Q: A tyrosine flanked by lysines stands out in this site on acylphosphatase. How does an antibody Fv meet it?

Target: MGSRQLYNCDFEVFGKVQGVFFRKYTQKKAKELGIHGWIMNTPEGTVKGQMEGTQTELNEMKTWLTHKGSPKSQIDKAFFGDMRPMEMYSHKSFAINK

Starting antibody: VH: QVQLQESGPGLVKPSETLSLTCTVSGFSVSSHNWHWVRQAPGKGLEWLGVIRRRGSTNYNTPFTSRLTISVDTSKNQFSLKLSSVTAADTAVYYCARQRDFTLDHWGQGTLVTVSS VL: EIVLTQSPDFQSVTPKEKVTITCRASQSIDDDLHWYQQKPDQSPKLLIKHADTLESGIPSRFSGSGSGTDFTLTINSLEAEDAATYYCQQDHSLLLTFGQGTKLEIK

Modelled complex:
């Protein structure tokens, strides 16, 4: 068995993703998966953030952010940065930033 | 293909511990959050608690001192223990899967009677 | 604790009529309100999630609406098999709660 390796990954989601509870549902999903980090609306109408977790957890979140999102959202595309290893969580939870 | 089946003794004596197991088929117990819900005869649904895929738990307030929910990944099961039972704990006990933040699959339920 | 109060507790209805059941939350819960149907001697069955999203396989005569504190389940043309008890449930907090239930019977 390998050790439990944490990664961090930036993300940005495009589409109808503001005004549809997207940040709330992302926070709920992150808490379900045990993912730490943050999400915020951008002035350009997207949402962006950072997520911290194991490779399996982050891959599940990538799938959710690409194909599911909040019930009223319409996701056009999602971009993800490099998965960078880290030793410990740098955020205490998954926060919604304004 | 998802099946949840509750099992355990149908009769428990007062002051003893009620112990139930939910056997999960079609999915790994590690892939979802799992809930216990009960229903006393003729009454409504009462949420007992959840065990999350990472092993954390959350219990309904009246049960925090008496309830333990656990998982056994080798048997693909999760379990409920409720200590110090009384007649008020007589109910049908359901296990349920969480998906999309809802309880989308339920076991058939098992009646547990607390009686001398 | 978020308390969900359903109305009515009981309703006797004629087939093909429109039925409305309400659920009121003790605080705002956004769209975190879900509806379940429980037929006699059966397990609950998910009908509607996130206030107004119909679960796969549920007949279109069922619909949900509402946001915040006031929510409604509507059965647009009641069928005999819809005789059941209906529950609302919230997951806005980590402490999940159900409403007390609404029993529908057929006249």
């Amino acid at each position: 068995m390998g050790s439990r390796q944490l990664y961090n990954c930036d993300f940005e989601v495009f589409g109808k993703v503001q005004g549809v509870f997207f940040r709330k549902y992302t926070q709920k999903k992150a808490k379900e998966l045990g993912i730490h980090g943050w999400i915020m609306n951008t002035p350009e109408g997207t949402v962006k953030g950072q997520m911290e977790g194991t490779q399996t957890e982050l891959n599940e979140m990538k799938t959710w952010l690409t194909h599911k999102g909040s019930p009223k959202s319409q996701i056009d595309k999602a971009f993800f940065g490099d998965m960078r290893p880290m030793e410990m969580y740098s955020h205490k939870s998954f926060a919604i930033n304004k | 293909q998802v099946q949840l089946q509750e099992s355990g003794p149908g009769l428990v004596k007062p002051s003893e511990t009620l112990s139930l197991t939910c056997t999960v088929s079609g999915f790994s117990v590690s892939s979802h959050n799992w809930h216990w819900v009960r229903q006393a005869p003729g009454k409504g649904l009462e949420w007992l608690g959840v065990i999350r895929r990472r092993g954390s738990t959350n219990y309904n307030t009246p049960f925090t001192s008496r309830l333990t929910i656990s998982v056994d990944t080798s048997k693909n099961q999760f379990s409920l223990k409720l200590s110090s039972v009384t007649a008020a704990d007589t109910a049908v006990y359901y296990c349920a899967r969480q998906r999309d933040f809802t309880l989308d699959h339920w076991g058939q339920g098992t009646l547990v009677t607390v009686s001398s | 604790e978020i308390v969900l109060t359903q109305s009515p507790d009981f309703q006797s209805v004629t087939p093909k009529e429109k039925v409305t059941i309400t659920c009121r939350a003790s605080q705002s819960i956004d769209d975190d309100l879900h509806w379940y149907q429980q037929k006699p001697d059966q397990s609950p069955k998910l009908l509607i999630k996130h206030a107004d999203t119909l679960e796969s396989g549920i007949p279109s005569r069922f619909s949900g609406s509402g946001s915040g504190t006031d929510f409604t389940l509507t059965i647009n043309s009641l069928e005999a098999e819809d005789a059941a008890t209906y529950y609302c449930q919230q997951d806005h907090s980590l402490l999940l709660t159900f409403g007390q239930g609404t029993k529908l019977e057929i006249k």

A: Light-chain loops surround that tyrosine, target Y25, and offer aspartates to target K24 and K28, while heavy-chain arginines reach nearby glutamates. All structures and binding effects here are computed predictions, not laboratory measurements. Numbering runs sequentially along each chain.

Q: In CDR-H2, heavy-chain R53 touches target L33 and pairs with E60, while heavy-chain R54 contacts target G34 and E57. What does R53K+R54T do?

A: Predicted affinity falls sharply. The pose changes, with the lysine pairing with target E32 and the threonine hydrogen-bonding to R4 and E57. The arginines may help set the orientation.

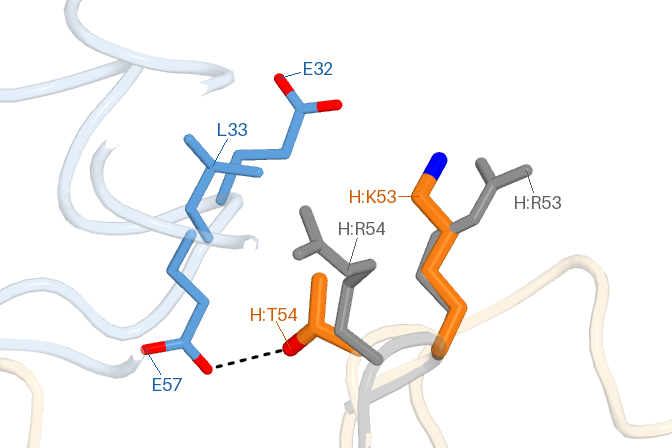
Heavy-chain R53K+R54T near target E32, L33 and E57, with the old binder overlaid on the new pose, old side chains gray, new ones orange and target residues blue. The close-ups each come from a single predicted structure, whose polar contacts are dashed; the discussion ignores those that don't recur across predictions.

Q: And heavy-chain R53N+R54N, at those same salt bridges?

A: This variant is a poorer predicted binder. The asparagines hydrogen-bond to target E60 and the L33 backbone, probably too little to replace two charge pairs.

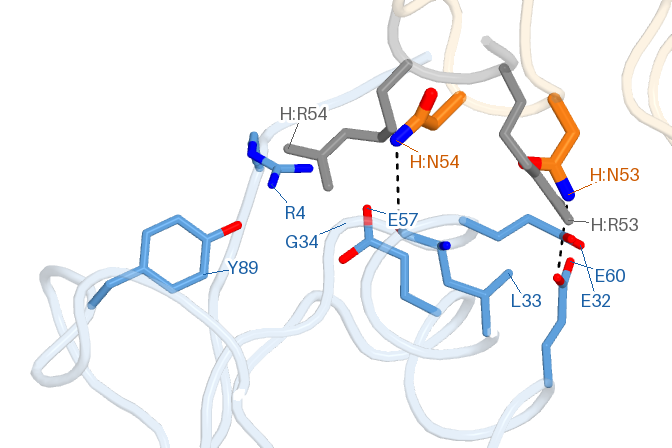
Heavy-chain R53N+R54N near target L33, G34, E57 and E60.

Q: Heavy-chain D100, in CDR-H3, pairs with target K68. What about heavy-chain R54N+D100Q?

A: Predicted affinity falls steeply. The new amides only graze target G34 and K68, respectively, so the lost salt bridges are a likely cause.

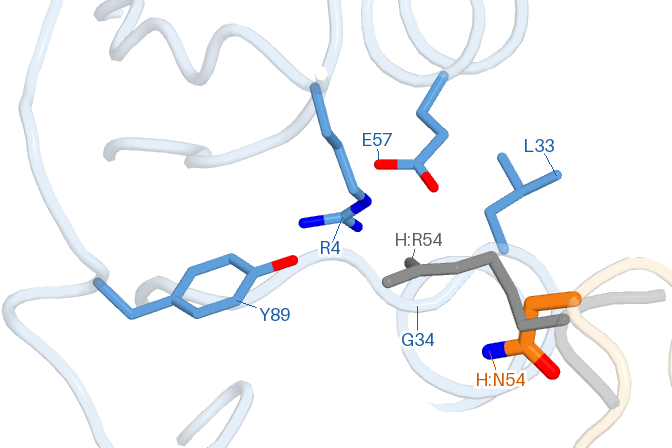
Heavy-chain R54N near target G34, E57 and Y89.

Q: Light-chain D31 in CDR-L1 and H50 in CDR-L2 both hydrogen-bond to target Y25, and the aspartate pairs with target K24. How does D31I+H50Y fare?

A: It is a much poorer predicted binder. No reliable pose emerges, so disruption around target Y25 is only a guess.

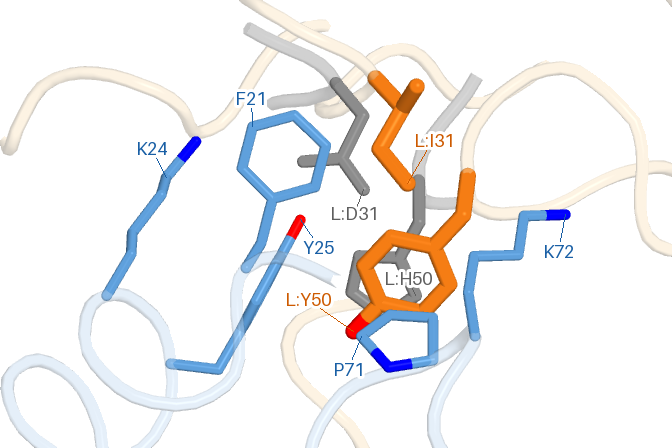
Light-chain D31I+H50Y near target F21, K24, Y25 and P71.

Q: Heavy-chain F101 rests against target Y25, K28 and K29, while light-chain D30 touches target F21 and pairs with K24. What follows from F101E+D30Q?

A: Predicted affinity falls. The glutamate keeps target Y25 and K28 but loses K29, and the glutamine hydrogen-bonds to K24. A ring may suit the lysines' hydrocarbon stems better than an acid does, though either substitution could be responsible.

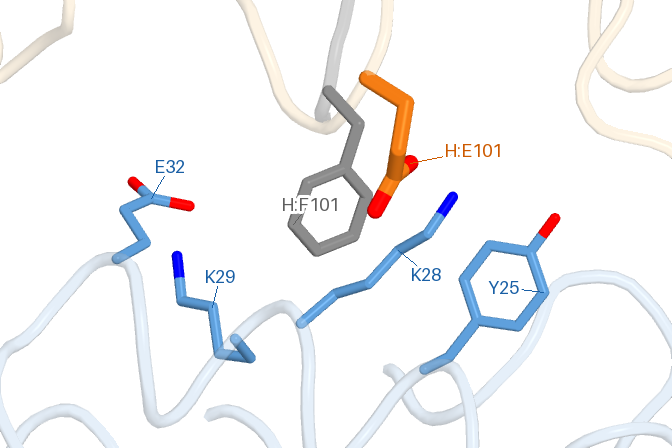
Heavy-chain F101E near target Y25, K28 and K29.

Q: Heavy-chain Q98, in CDR-H3, just brushes target E32. Suppose it changes along with light-chain D30, the partner of target K24, in Q98R+D30I?

A: Predicted affinity rises, and this becomes the parent sequence. The arginine forms a salt bridge with target E32 despite nearby K28, and the isoleucine lies against F21 and K24. The new charge pair and nonpolar contact plausibly outweigh the lost bridge.

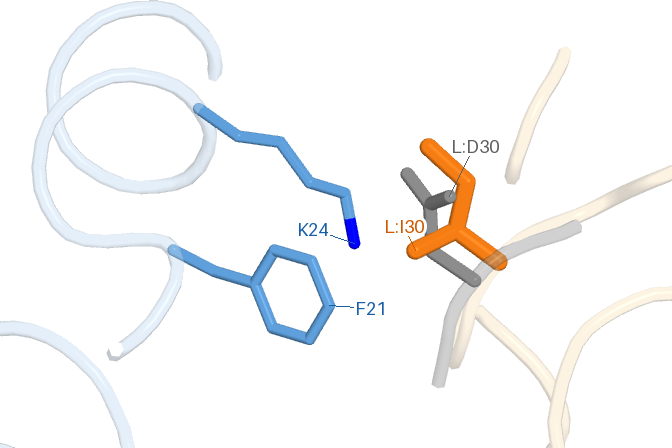
Light-chain D30I near target F21 and K24.

Q: Heavy-chain R98 now pairs with target E32, and light-chain L96, in CDR-L3, has no lasting target contact. What does R98Q+L96W give?

A: A far poorer predicted binder. The glutamine hardly reaches target E32, and the tryptophan finds no steady partner. Losing the bridge probably hurts, but the bulky ring could also disturb the antibody itself.

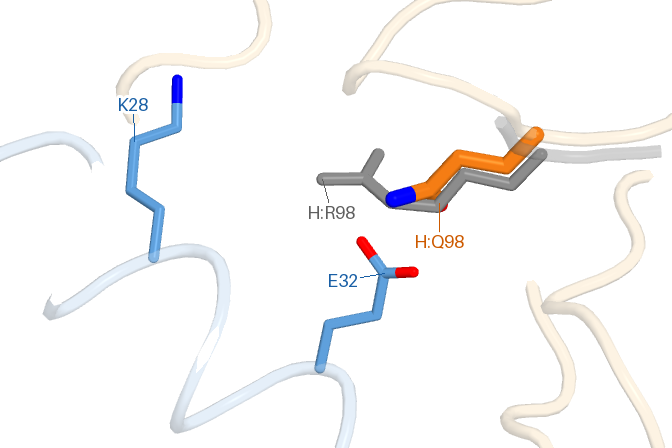
Heavy-chain R98Q near target K28 and E32.

Q: Heavy-chain D100 and light-chain D91 pair with target K68 and K28, respectively. What happens with D100F+D91L?

A: Predicted affinity falls a long way, and the antibody's placement becomes uncertain. Nonpolar replacements presumably leave those lysines short of charge partners.

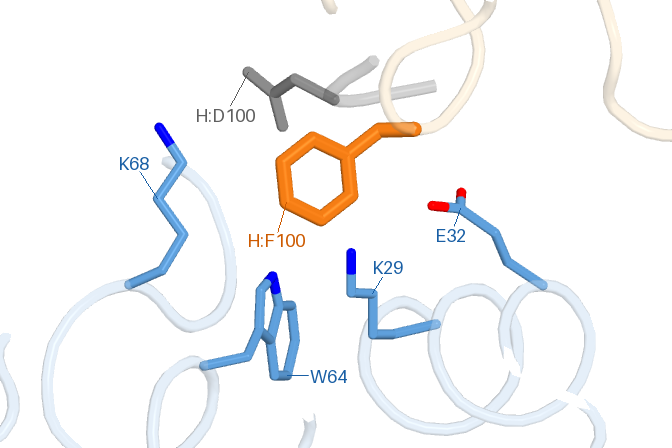
Heavy-chain D100F, overlaid on the parent's pose, near target W64 and K68.

Q: Light-chain D31 and D32 both pair with target K24, the latter also with K28. How about D31A+D32V?

A: The variant is a much poorer predicted binder, with no dependable pose to inspect. Removing two acids beside these lysines may be too costly.

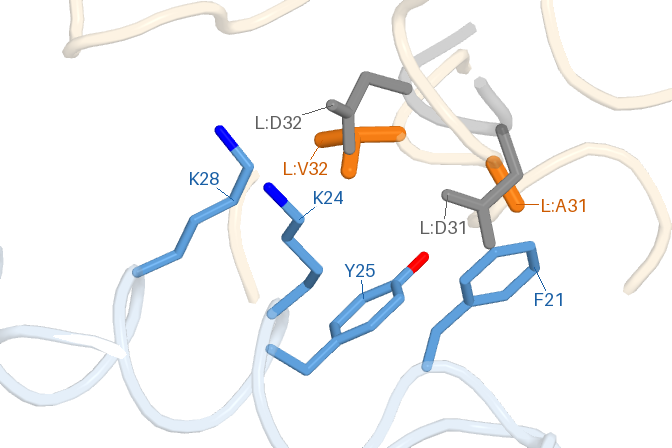
Light-chain D31A+D32V near target K24, Y25 and K28.

Q: Heavy-chain R53 pairs with target E60, and light-chain H50 contacts target Y25 and P71. What comes of R53V+H50L?

A: There is a large fall in predicted affinity. The new contacts cannot be assigned, but neither aliphatic side chain can reproduce the old polar bonds, which may explain it.

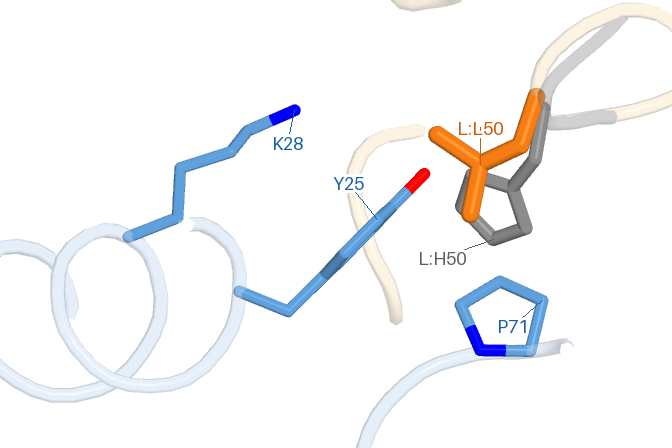
Light-chain H50L, overlaid on the parent's pose, near target Y25 and P71.

Q: Heavy-chain R52, in CDR-H2, lacks steady target contact, while light-chain D31 touches target F21, K24 and Y25. And R52K+D31Y?

A: It is a better predicted binder and becomes the parent sequence. The lysine stays unengaged, while the tyrosine spans target F21, Y25, P71 and K72. Light-chain D32 trades its target K24 bridge for a hydrogen bond to Y25, and light-chain H50 loses its own bond there. Heavy-chain F101 shifts from target Y25 toward E32 and W64. Broader aromatic packing may help, although neither substitution is assessed alone.

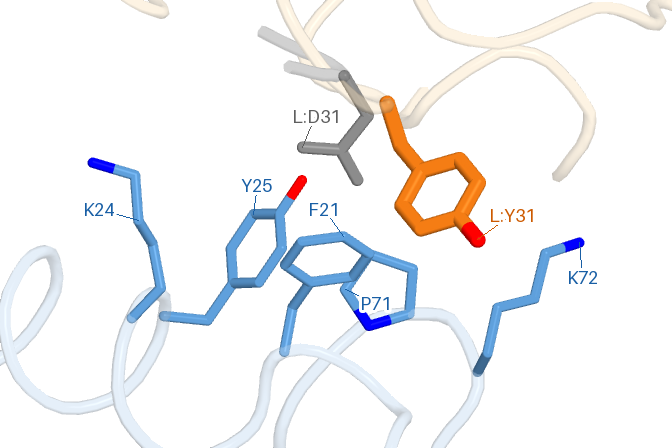
Light-chain D31Y near target F21, Y25, P71 and K72.

Q: Heavy-chain R54 now bonds to target G34, E57 and Y89, and heavy-chain F101 lies against target K28, K29, E32 and W64. What does R54D+F101Q do?

A: Predicted affinity falls sharply, leaving no trustworthy pose. The aspartate might repel target E57, and glutamine offers less packing surface than a ring.

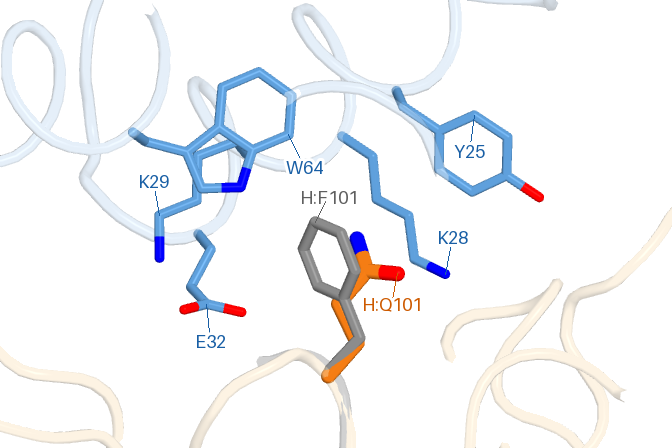
Heavy-chain F101Q, overlaid on the parent's pose, near target K28, K29, E32 and W64.

Q: What about heavy-chain D100L+F101W, changing that same ring and the partner of target K68?

A: That is a far poorer predicted binder. The tryptophan packs broadly and hydrogen-bonds to target E32, but the leucine only skims W64 and K68, and heavy-chain R98 loses its salt bridge. Extra packing apparently cannot make up for the missing charge pairs.

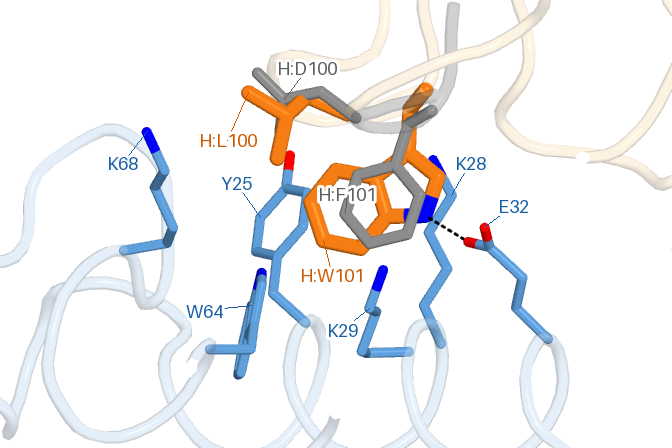
Heavy-chain D100L+F101W near target Y25, E32, W64 and K68.

Q: Neither light-chain T53 in CDR-L2 nor L94 in CDR-L3 consistently touches the target. How does T53E+L94D fare?

A: Predicted affinity rises, making this the parent sequence. The aspartate forms a salt bridge with target K31, while the glutamate only grazes K68 and P71. Added negative charge likely suits this lysine-rich surface, though the two contributions cannot be separated.

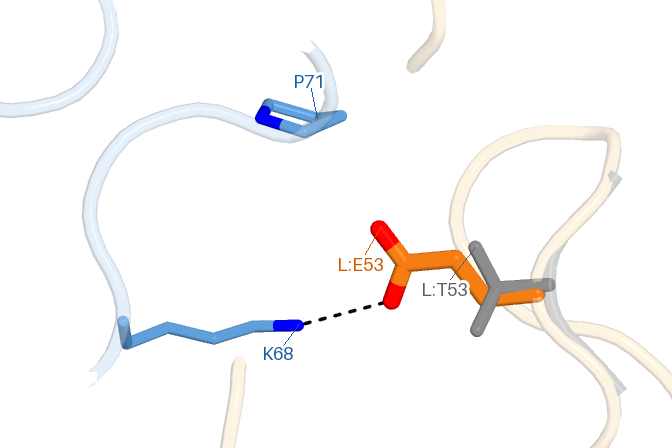
Light-chain T53E near target K68 and P71.

Q: Heavy-chain D100 still pairs with target K68, and light-chain I30 rests on target F21 and K24. What about D100F+I30D?

A: Predicted affinity falls greatly. The phenylalanine meets target W64 in place of K68. The aspartate regains its bridge to target K24, but light-chain Y31 stops packing against target Y25. Either loss could contribute.

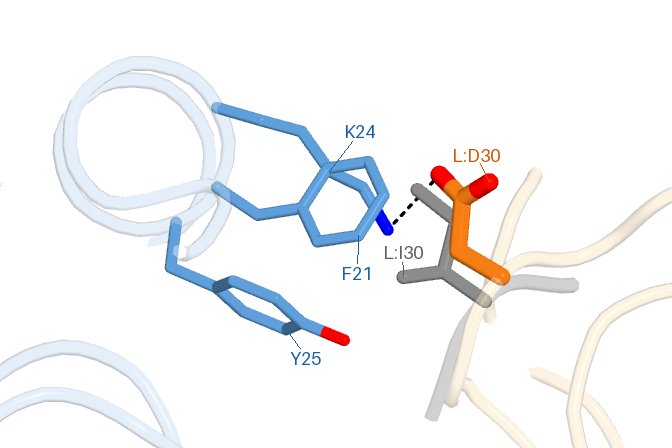
Light-chain I30D near target F21, K24 and Y25.

Q: Which design comes out best overall?

A: The one carrying heavy-chain R52K+Q98R and light-chain D30I+D31Y+T53E+L94D. It is a far better predicted binder than the start, with a confidently modelled interface.

Its sequence: VH: QVQLQESGPGLVKPSETLSLTCTVSGFSVSSHNWHWVRQAPGKGLEWLGVIKRRGSTNYNTPFTSRLTISVDTSKNQFSLKLSSVTAADTAVYYCARRRDFTLDHWGQGTLVTVSS VL: EIVLTQSPDFQSVTPKEKVTITCRASQSIIYDLHWYQQKPDQSPKLLIKHADELESGIPSRFSGSGSGTDFTLTINSLEAEDAATYYCQQDHSDLLTFGQGTKLEIK

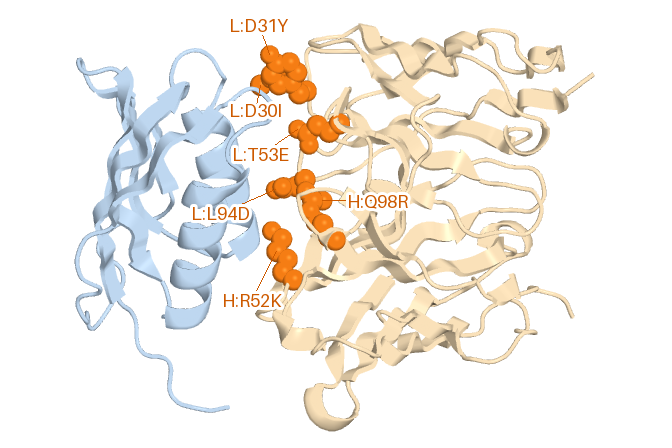
The final complex, with the target pale blue, the antibody pale orange and side chains changed from the start as orange spheres.

Q: So what does this target want from a binder?

A: The predictions favor matched charges around a patch of nonpolar packing. Heavy-chain arginines at 53, 54 and 98 meet target E60, E57 and E32. Aspartates serve the target's lysines: heavy-chain 100 for K68, light-chain 32 and 91 for K28, light-chain 52 for K72 and light-chain 94 for K31. For packing, they favor heavy-chain F101 against target K28 and K29, with light-chain I30 and Y31 covering the area around target F21 and Y25.

They disfavor replacing the heavy-chain arginines or D100 with neutral residues, or stripping away the acids facing target K28. Both variants that replace light-chain H50 also fare badly. Since substitutions come in pairs, each single-position preference remains an inference.